The target is a kinesin motor domain-containing protein from Gammaproteobacteria.

Target sequence: MQFILRIRPINHSDLGSECPYLVDEDDYAMYANGLLDDIASEVGVLSVSRSGDSLNIDVDDKIDEKQLKEIVKPYFSNDRFCKYRFVSLDVMS

Starting nanobody, numbered sequentially along the chain: QVQLQESGGGLVQPGGSLRLSCAASGTLIRYFSMGWYRQAPGKERELVASINSLGRAKYAESVEGRFTISRDNVKNTLYLQMNSLKPEDTAMYYCRDRSRNSWGQGTQVTVSS

Here is the predicted structure of the unmutated complex.
């Protein structure tokens, strides 16, 4: 089963005491590739590919959307919150 | 600029142990998936072990149970503990930042009586 995870870079409206600086385009791409490799290492994930802000995630048929959300959730918290943001996770049909 | 420096290779007898280290600079390895690869003469470079930013490790079937990948985020260093070494483990071992396609120069491991 395939899903699309959409992320985005930090923008000016996100800036504040928690995230004081933008992440430039090259650094964002670096962190997005890191996210791809991290998700690809999870149990039940068969493959991950990235095109810009979209990660295409192929998972074992036993994994549903709710389970995949829980699998990816840790990668959007703590010191990653200022690297990239979660936008959506959708089933590809 | 990412720089990766491997060390800890050498000559060891079958059944012995070695610990490889990879000192990283120009990046904080804690945010990225890291890996150890090896290449024996005449063979393609193969993944031995990987560890993602949350510490989830994967191993090649041929080394599972014998090798342990780990990292020290304070020292910015990746490790490979190799136990129960076999002649088939003889290869050049490379550290890689998988997210940035950065490689170290390699450290030779030779398992021979």
């Amino acid at each position: 089963m395939q899903f699309i995870l959409r992320i985005r870079p930090i923008n000016h409206s996100d800036l504040g005491s928690e995230c004081p600086y933008l992440v430039d385009e090259d650094d964002y791409a670096m962190y997005a590739n890191g996210l791809l490799d991290d998700i690809a290492s999870e149990v039940g994930v068969l493959s991950v590919s990235r095109s810009g802000d979209s990660l295409n995630i192929d998972v074992d048929d036993k994994i549903d959307e709710k389970q995949l959300k829980e699998i990816v959730k840790p990668y959007f918290s703590n010191d990653r919150f200022c690297k990239y943001r979660f936008v959506s996770l959708d089933v590809m049909s | 600029q990412v720089q990766l420096q491997e060390s800890g290779g050498g000559l060891v007898q079958p059944g012995g142990s070695l610990r490889l280290s990879c000192a990283a600079s120009g990046t904080l390895i804690r945010y990225f998936s890291m890996g150890w690869y090896r290449q024996a003469p005449g063979k393609e470079r193969e993944l031995v072990a990987s560890i993602n930013s949350l510490g989830r490790a994967k191993y090649a079937e041929s080394v599972e149970g014998r090798f342990t990948i780990s990292r020290d985020n304070v020292k910015n260093t990746l490790y490979l503990q190799m136990n129960s070494l076999k002649p088939e483990d003889t290869a050049m071992y490379y550290c890689r930042d998988r997210s940035r396609n950065s490689w170290g120069q390699g450290t030779q491991v030779t398992v021979s009586s």

All structures and effects on binding here are computed, not measured, and reflect how a structure prediction model judges the interface.

## Step 1: Phe32 and Ser33

In the binder's CDR1 loop, Phe32 rests on target Met30 and Tyr31, and Ser33 lies against target Asp37. What do Phe32→Tyr and Ser33→Ile do together?

They give a poorer predicted binder, so the starting design remains the parent sequence. The variant cannot be placed reliably on the target. Either the added hydroxyl or the branched isoleucine may crowd the interface.

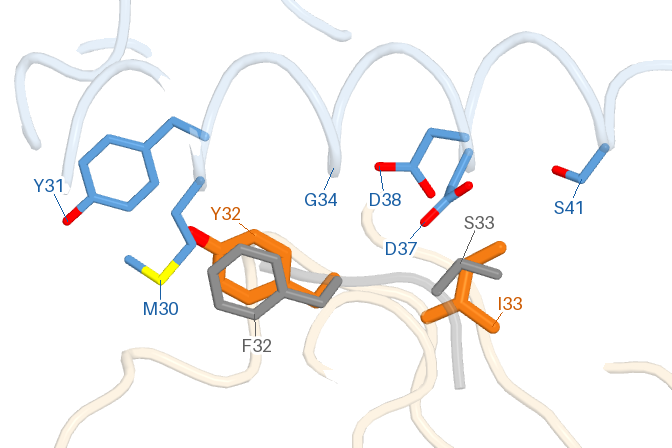
Phe32→Tyr and Ser33→Ile near target Met30, Tyr31 and Asp37, with old side chains gray, new ones orange and target residues blue. These views use one predicted model apiece and draw its polar contacts as dashes; the text goes by what most predictions agree on, which may be fewer bonds.

## Step 2: Arg30

Binder Arg30 forms a salt bridge with target Asp79. How does Arg30→Glu fare?

The result is a poorer predicted binder, with no dependable pose, and is dropped. Reversing the charge probably turns attraction to Asp79 into repulsion.

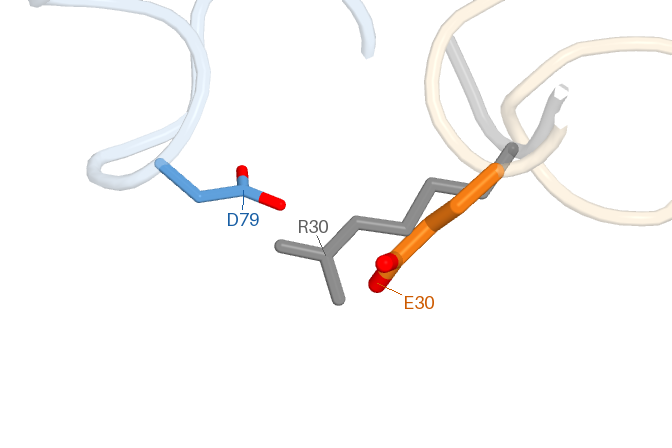
Arg30→Glu beside target Asp79.

## Step 3: Lys58 and Ser99

Binder Lys58 hydrogen-bonds to the backbone of target Ala40 and touches Ser41, while binder Ser99 touches target Asn33 and hydrogen-bonds to Asp37. What follows from Lys58→Phe with Ser99→Glu?

This is a poorer predicted binder, and the parent sequence stands. Its placement is uncertain, but phenylalanine's side chain cannot donate a hydrogen bond, and glutamate may repel Asp37.

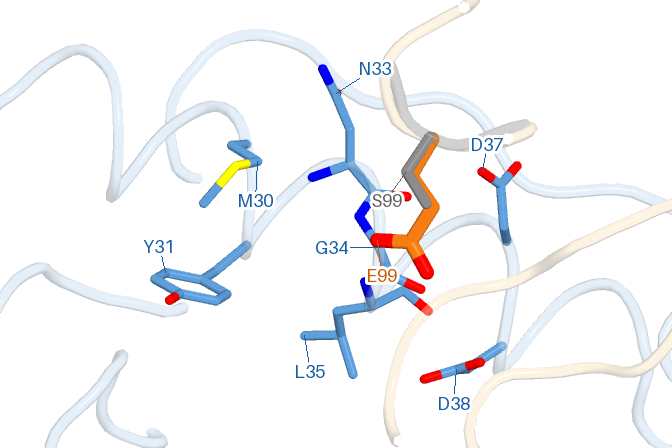
Ser99→Glu, overlaid on the parent sequence's pose, near target Asn33 and Asp37.

## Step 4: Ser33 and Arg98

Target Asp37 sits against binder Ser33 and only grazes binder Arg98 in CDR3. What happens with Ser33→Arg and Arg98→Phe?

The pair makes a better predicted binder, which becomes the parent sequence. Arg33 reaches target Asp37 and Ser41, Phe98 settles against Asp37, and binder Asn52 now hydrogen-bonds to Ser41. Fuller coverage of this acidic helix may explain the gain, though neither swap is tested alone.

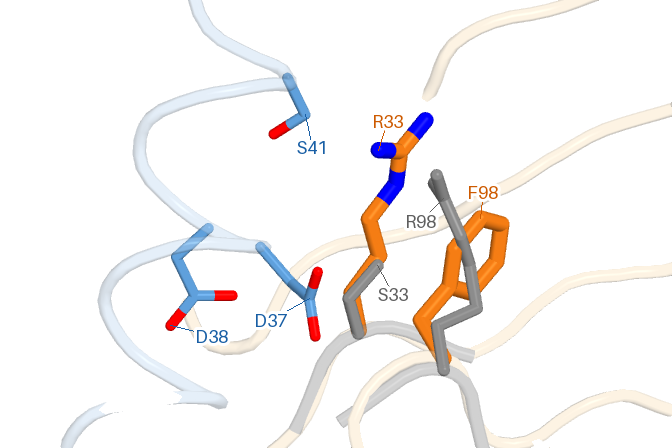
Ser33→Arg and Arg98→Phe with target Asp37, Asp38 and Ser41.

## Step 5: Arg56 and Lys58

In CDR2, binder Arg56 forms a salt bridge with target Glu42, and binder Lys58 touches target Ser41. What is the effect of Arg56→His plus Lys58→Gln?

A better predicted binder results, and both swaps are carried forward. His56 touches and hydrogen-bonds to Glu42, Gln58 bonds to the Ser41 backbone, and binder Asn52 gains a bond to Glu42. Shorter polar side chains may fit this end of the target helix more neatly than long, charged ones.

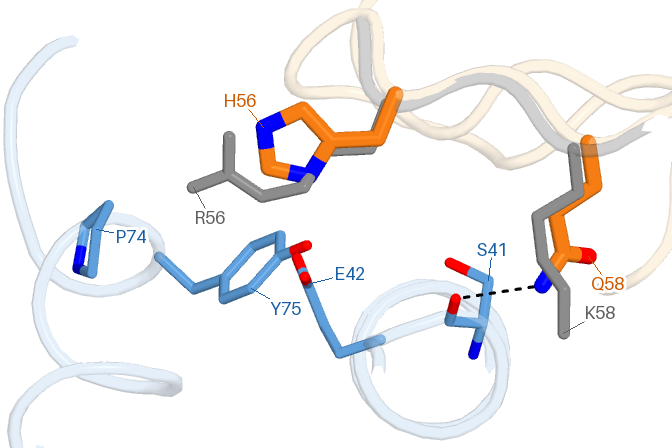
Arg56→His and Lys58→Gln near target Ser41 and Glu42.

## Step 6: Arg33 and Arg100

Binder Arg33 lies across target Asp37 and Ser41, and binder Arg100 leans on target Met30. Where do Arg33→Ala and Arg100→Ser lead?

They produce a far poorer predicted binder, which is discarded. Ala33 still touches Asp37 but no longer reaches Ser41, and Ser100 makes no lasting contact. Lost reach is a plausible cause, but this step alone cannot say at which position.

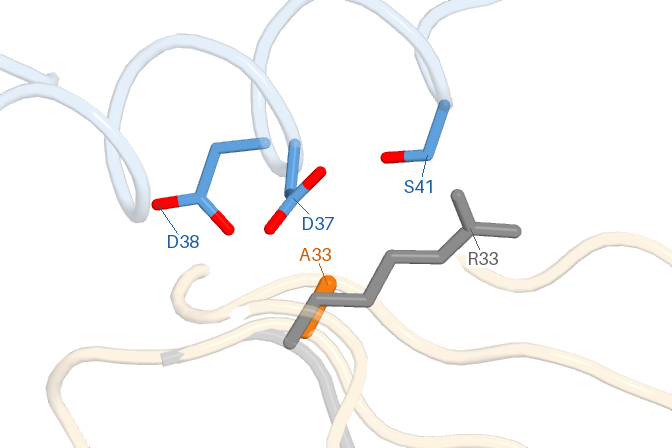
Arg33→Ala with target Asp37, Asp38 and Ser41.

## Step 7: Ala57

Binder Ala57, in CDR2, has no consistent contact with the target. Does Ala57→Thr matter?

The variant is a comparable predicted binder, and the parent sequence keeps alanine. Thr57 does not engage the target either, which probably explains why little changes.

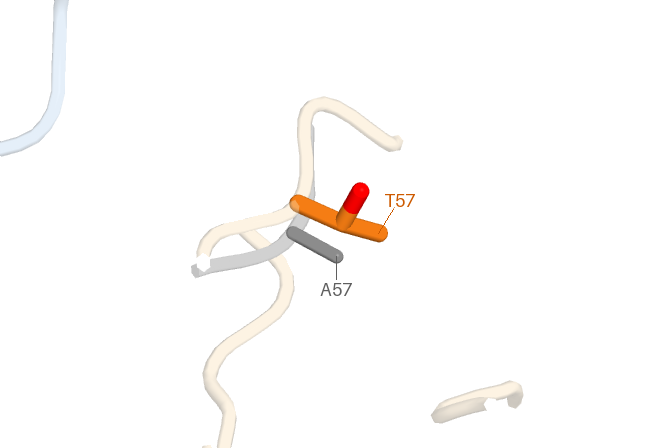
Ala57→Thr, with no target residue close enough to draw.

## Step 8: His56 and Phe98

Binder His56 hydrogen-bonds to target Glu42, and binder Phe98 rests on target Asp37. How do His56→Lys and Phe98→Arg fare opposite these acids?

The design is a poorer predicted binder and is set aside. Lys56 and Arg98 form salt bridges with Glu42 and Asp37 respectively, but binder Asn52 loses its bond to Glu42, and the backbone of binder Ser99 loses its bond to Asp37. The new charge pairs apparently do not repay those losses.

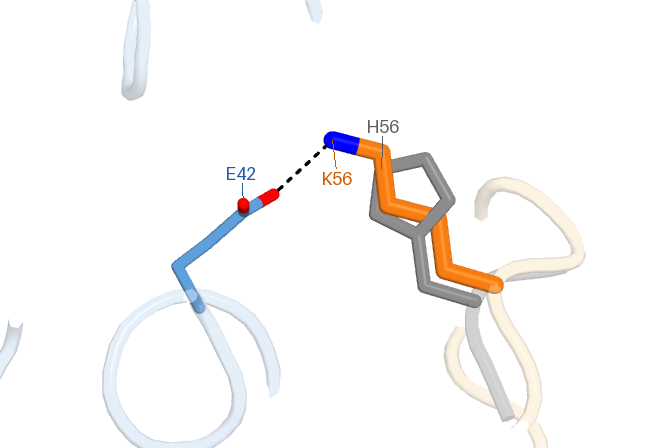
His56→Lys beside target Glu42.

## Step 9: Phe98 and Ser99

Target Asp37 meets both the ring of binder Phe98 and the backbone of binder Ser99. What comes of Phe98→Arg with Ser99→His?

Together they yield a poorer predicted binder, so neither is kept. Arg98 hardly reaches Asp37, and His99 lies against target Met30 and Asn33 without the backbone hydrogen bond. A looser hold on Asp37 is the likely cost.

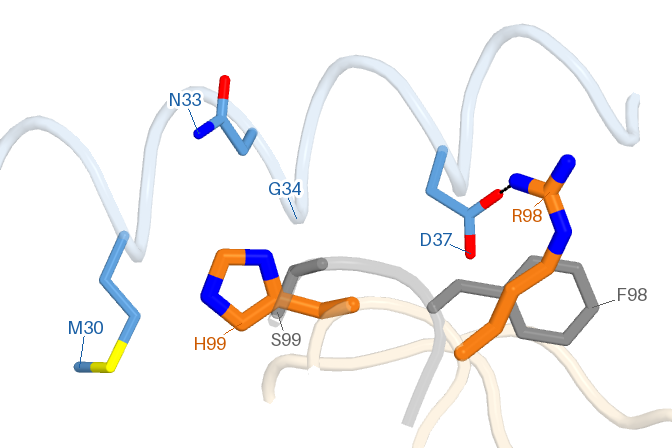
Phe98→Arg and Ser99→His near target Met30, Asn33 and Asp37.

## Step 10: Phe32

The ring of binder Phe32 covers target Met30, Tyr31 and Gly34. What does Phe32→Val do?

Valine makes this a far poorer predicted binder, and phenylalanine stays. No trustworthy pose emerges. Gly34 has no side chain, so it probably leaves a hollow on the helix that a ring can fill and short valine cannot.

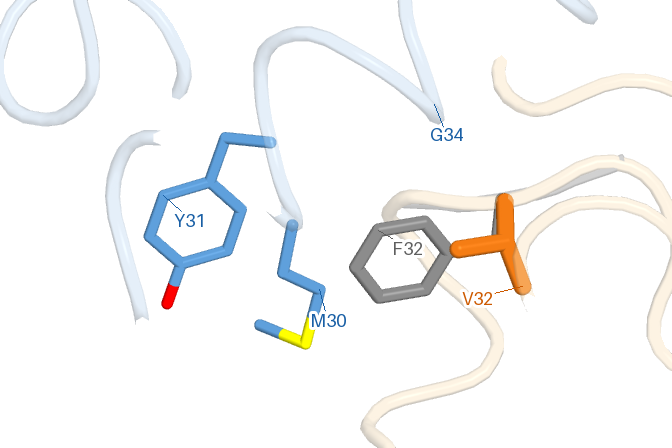
Phe32→Val with target Met30, Tyr31 and Gly34.

## Step 11: Phe32 again

Against the same target patch of Met30, Tyr31 and Gly34, how does the binder swap Phe32→Leu compare with the parent sequence?

It too is a far poorer predicted binder, lacks a reliable pose and is dropped. Hydrophobicity alone seems insufficient, pointing to a need for the ring's size and flat shape.

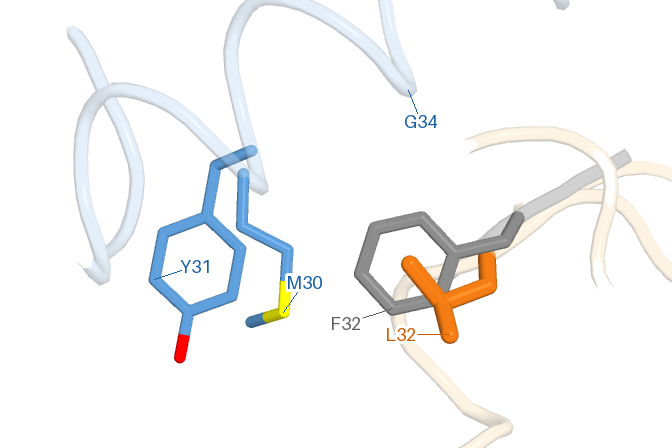
Phe32→Leu with target Met30, Tyr31 and Gly34.

## Step 12: Arg100

Binder Arg100, in CDR3, touches target Met30. What happens when Arg100→Ser is made alone?

The variant is a better predicted binder and takes over as the parent sequence. Ser100 has no persistent target contact, so the contacts do not explain the gain. The result does implicate Arg33→Ala in the large loss at step 6.

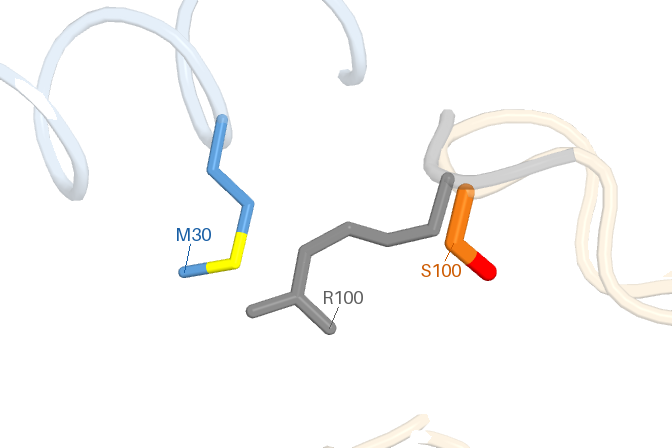
Arg100→Ser beside target Met30.

## Step 13: Arg33

Binder Arg33 spans target Asp37 and Ser41. What is the effect of Arg33→Tyr?

A far poorer predicted binder results, with no convincing placement, and arginine is retained. Since alanine also appears unfavorable, the position seems to need reach combined with flexibility or positive charge, which a rigid, neutral ring lacks.

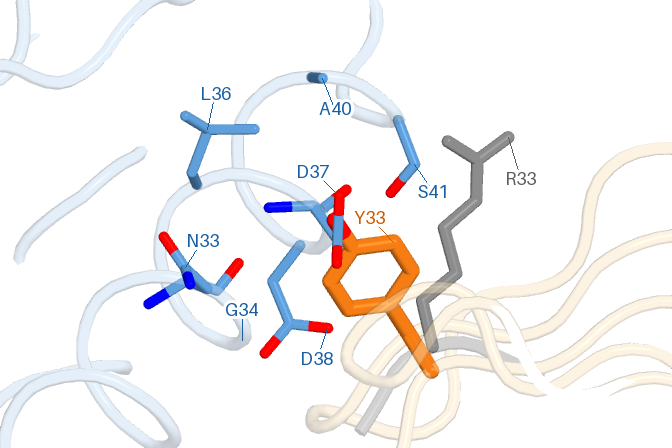
Arg33→Tyr, overlaid on the parent sequence's pose, near target Asp37, Asp38 and Ser41.

## Step 14: Ser53 and His56

Binder Ser53 hydrogen-bonds to target Asp38 and Arg80 through both backbone and side chain, while binder His56 bonds to target Glu42. What do Ser53→Arg and His56→Lys bring?

They give a far poorer predicted binder and are not adopted. Arg53 keeps the backbone bond to Asp38 and reaches target Tyr84, but loses serine's other bonds. Lys56 forms a salt bridge with Glu42, while binder Asn52 again loses its bond there. CDR1 contacts shift too, suggesting that the pair disturbs the fit beyond its own loop.

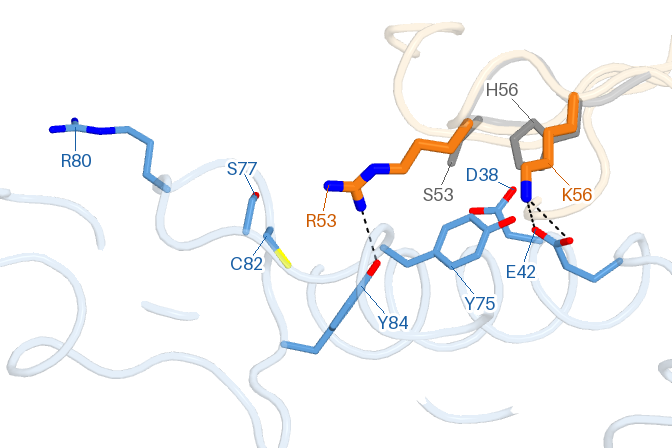
Ser53→Arg and His56→Lys near target Asp38, Glu42, Arg80 and Tyr84.

## Step 15: Ser53 and Leu54

Binder Ser53 bonds to target Asp38 and Arg80, and its neighbor Leu54 nestles against target Pro74 and Tyr75. How do Ser53→Thr and Leu54→Ile fare?

This design is a far poorer predicted binder, leaving the parent sequence unchanged. Ile54 keeps leucine's partners, while Thr53 presses against Asp38 and Arg80 and loses only the backbone bond to Arg80. Both new side chains branch close to the backbone, which may strain a tight fit.

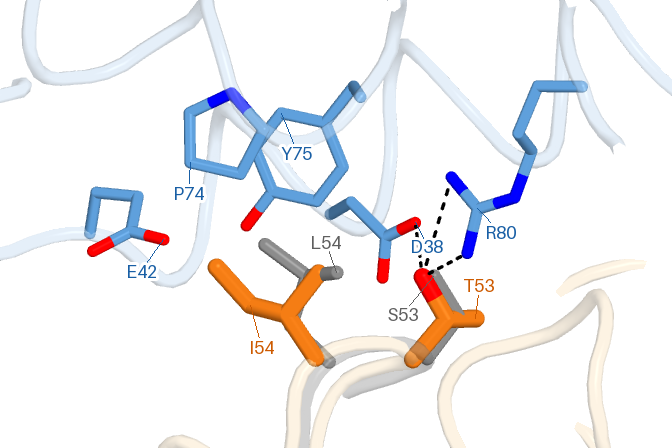
Ser53→Thr and Leu54→Ile near target Asp38, Pro74, Tyr75 and Arg80.

## Step 16: Leu54

Binder Leu54 contacts the rings of target Pro74 and Tyr75. What follows from Leu54→Phe?

The swap makes a far poorer predicted binder and is discarded. Phe54 touches the same two residues, but binder Ser53 loses its backbone bond to target Arg80. The larger side chain may nudge CDR2 out of position.

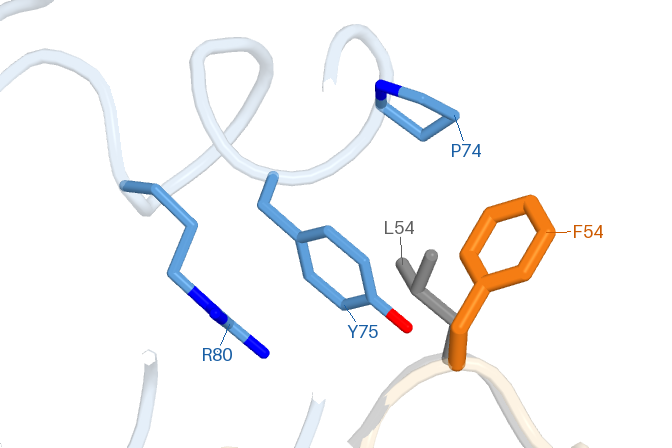
Leu54→Phe with target Pro74, Tyr75 and Arg80.

## Step 17: Asn52 and Gln58

Binder Asn52 touches target Asp38 and hydrogen-bonds to Ser41, Glu42 and Tyr75, while binder Gln58 bonds to the Ser41 backbone. Where do Asn52→Pro and Gln58→Lys lead?

The outcome is a far poorer predicted binder without a settled pose, and neither swap is kept. Proline cannot reproduce asparagine's hydrogen bonds and may reshape the loop, though lysine could also contribute.

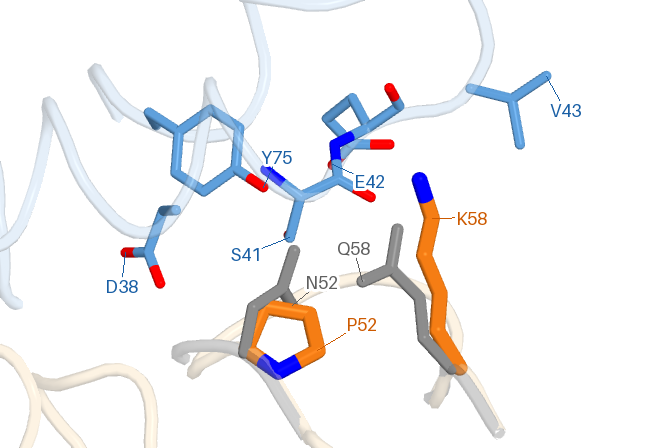
Asn52→Pro and Gln58→Lys, overlaid on the parent sequence's pose, near target Asp38, Ser41, Glu42 and Tyr75.

## Step 18: Ser53 and Phe98

Binder Ser53 links target Asp38 and Arg80, and binder Phe98 covers target Asp37. What happens with Ser53→Gly and Phe98→Arg?

The variant is a far poorer predicted binder, so the parent sequence stands. Its pose is too uncertain to read. Glycine removes a hydroxyl and may loosen CDR2, and arginine at 98 again appears in a losing pair, so either could be responsible.

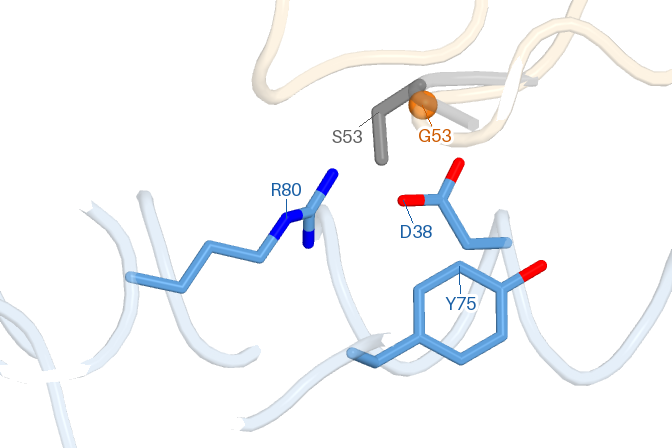
Ser53→Gly with target Asp38, Tyr75 and Arg80.

## What the predictions favor

The best design comes from step 12 and carries Ser33→Arg, Arg56→His, Lys58→Gln, Arg98→Phe and Arg100→Ser. It is a far better predicted binder than the start, with an interface modelled at moderate confidence.

Final sequence: QVQLQESGGGLVQPGGSLRLSCAASGTLIRYFRMGWYRQAPGKERELVASINSLGHAQYAESVEGRFTISRDNVKNTLYLQMNSLKPEDTAMYYCRDFSSNSWGQGTQVTVSS

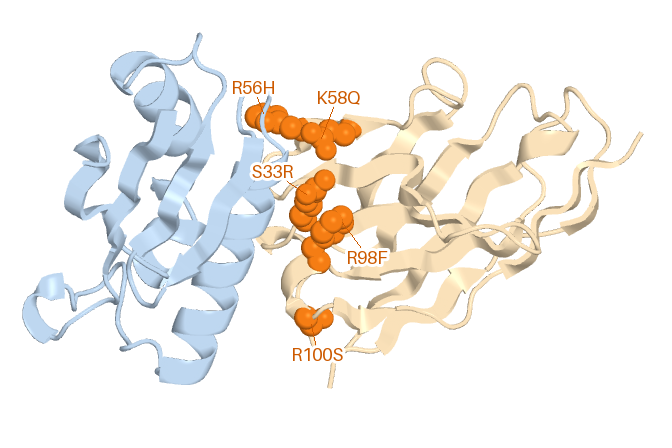
The final complex, with the target pale blue, the binder pale orange and side chains that differ from the start as orange spheres.

In CDR1, the predictions favor Arg30 opposite target Asp79, a phenylalanine ring at 32 over target Met30, Tyr31 and Gly34, and a long, positive Arg33 along target Asp37 and Ser41. The binder's own Tyr31 also contacts the target but is never varied.

In CDR2, they favor compact hydrogen-bonding side chains: Asn52, His56 and Gln58 around target Ser41 and Glu42, and a small Ser53 at target Asp38 and Arg80. Leucine at 54 suits target Pro74 and Tyr75. In CDR3, they favor Phe98 and the Ser99 backbone against target Asp37, with serine preferred over arginine at 100.

They argue against an acid at binder position 30, smaller aliphatic residues at 32, alanine or tyrosine at 33, and added bulk or branching near the backbone across 53 and 54. Although the site is acidic, extra salt bridges bring no predicted benefit where existing hydrogen bonds are lost.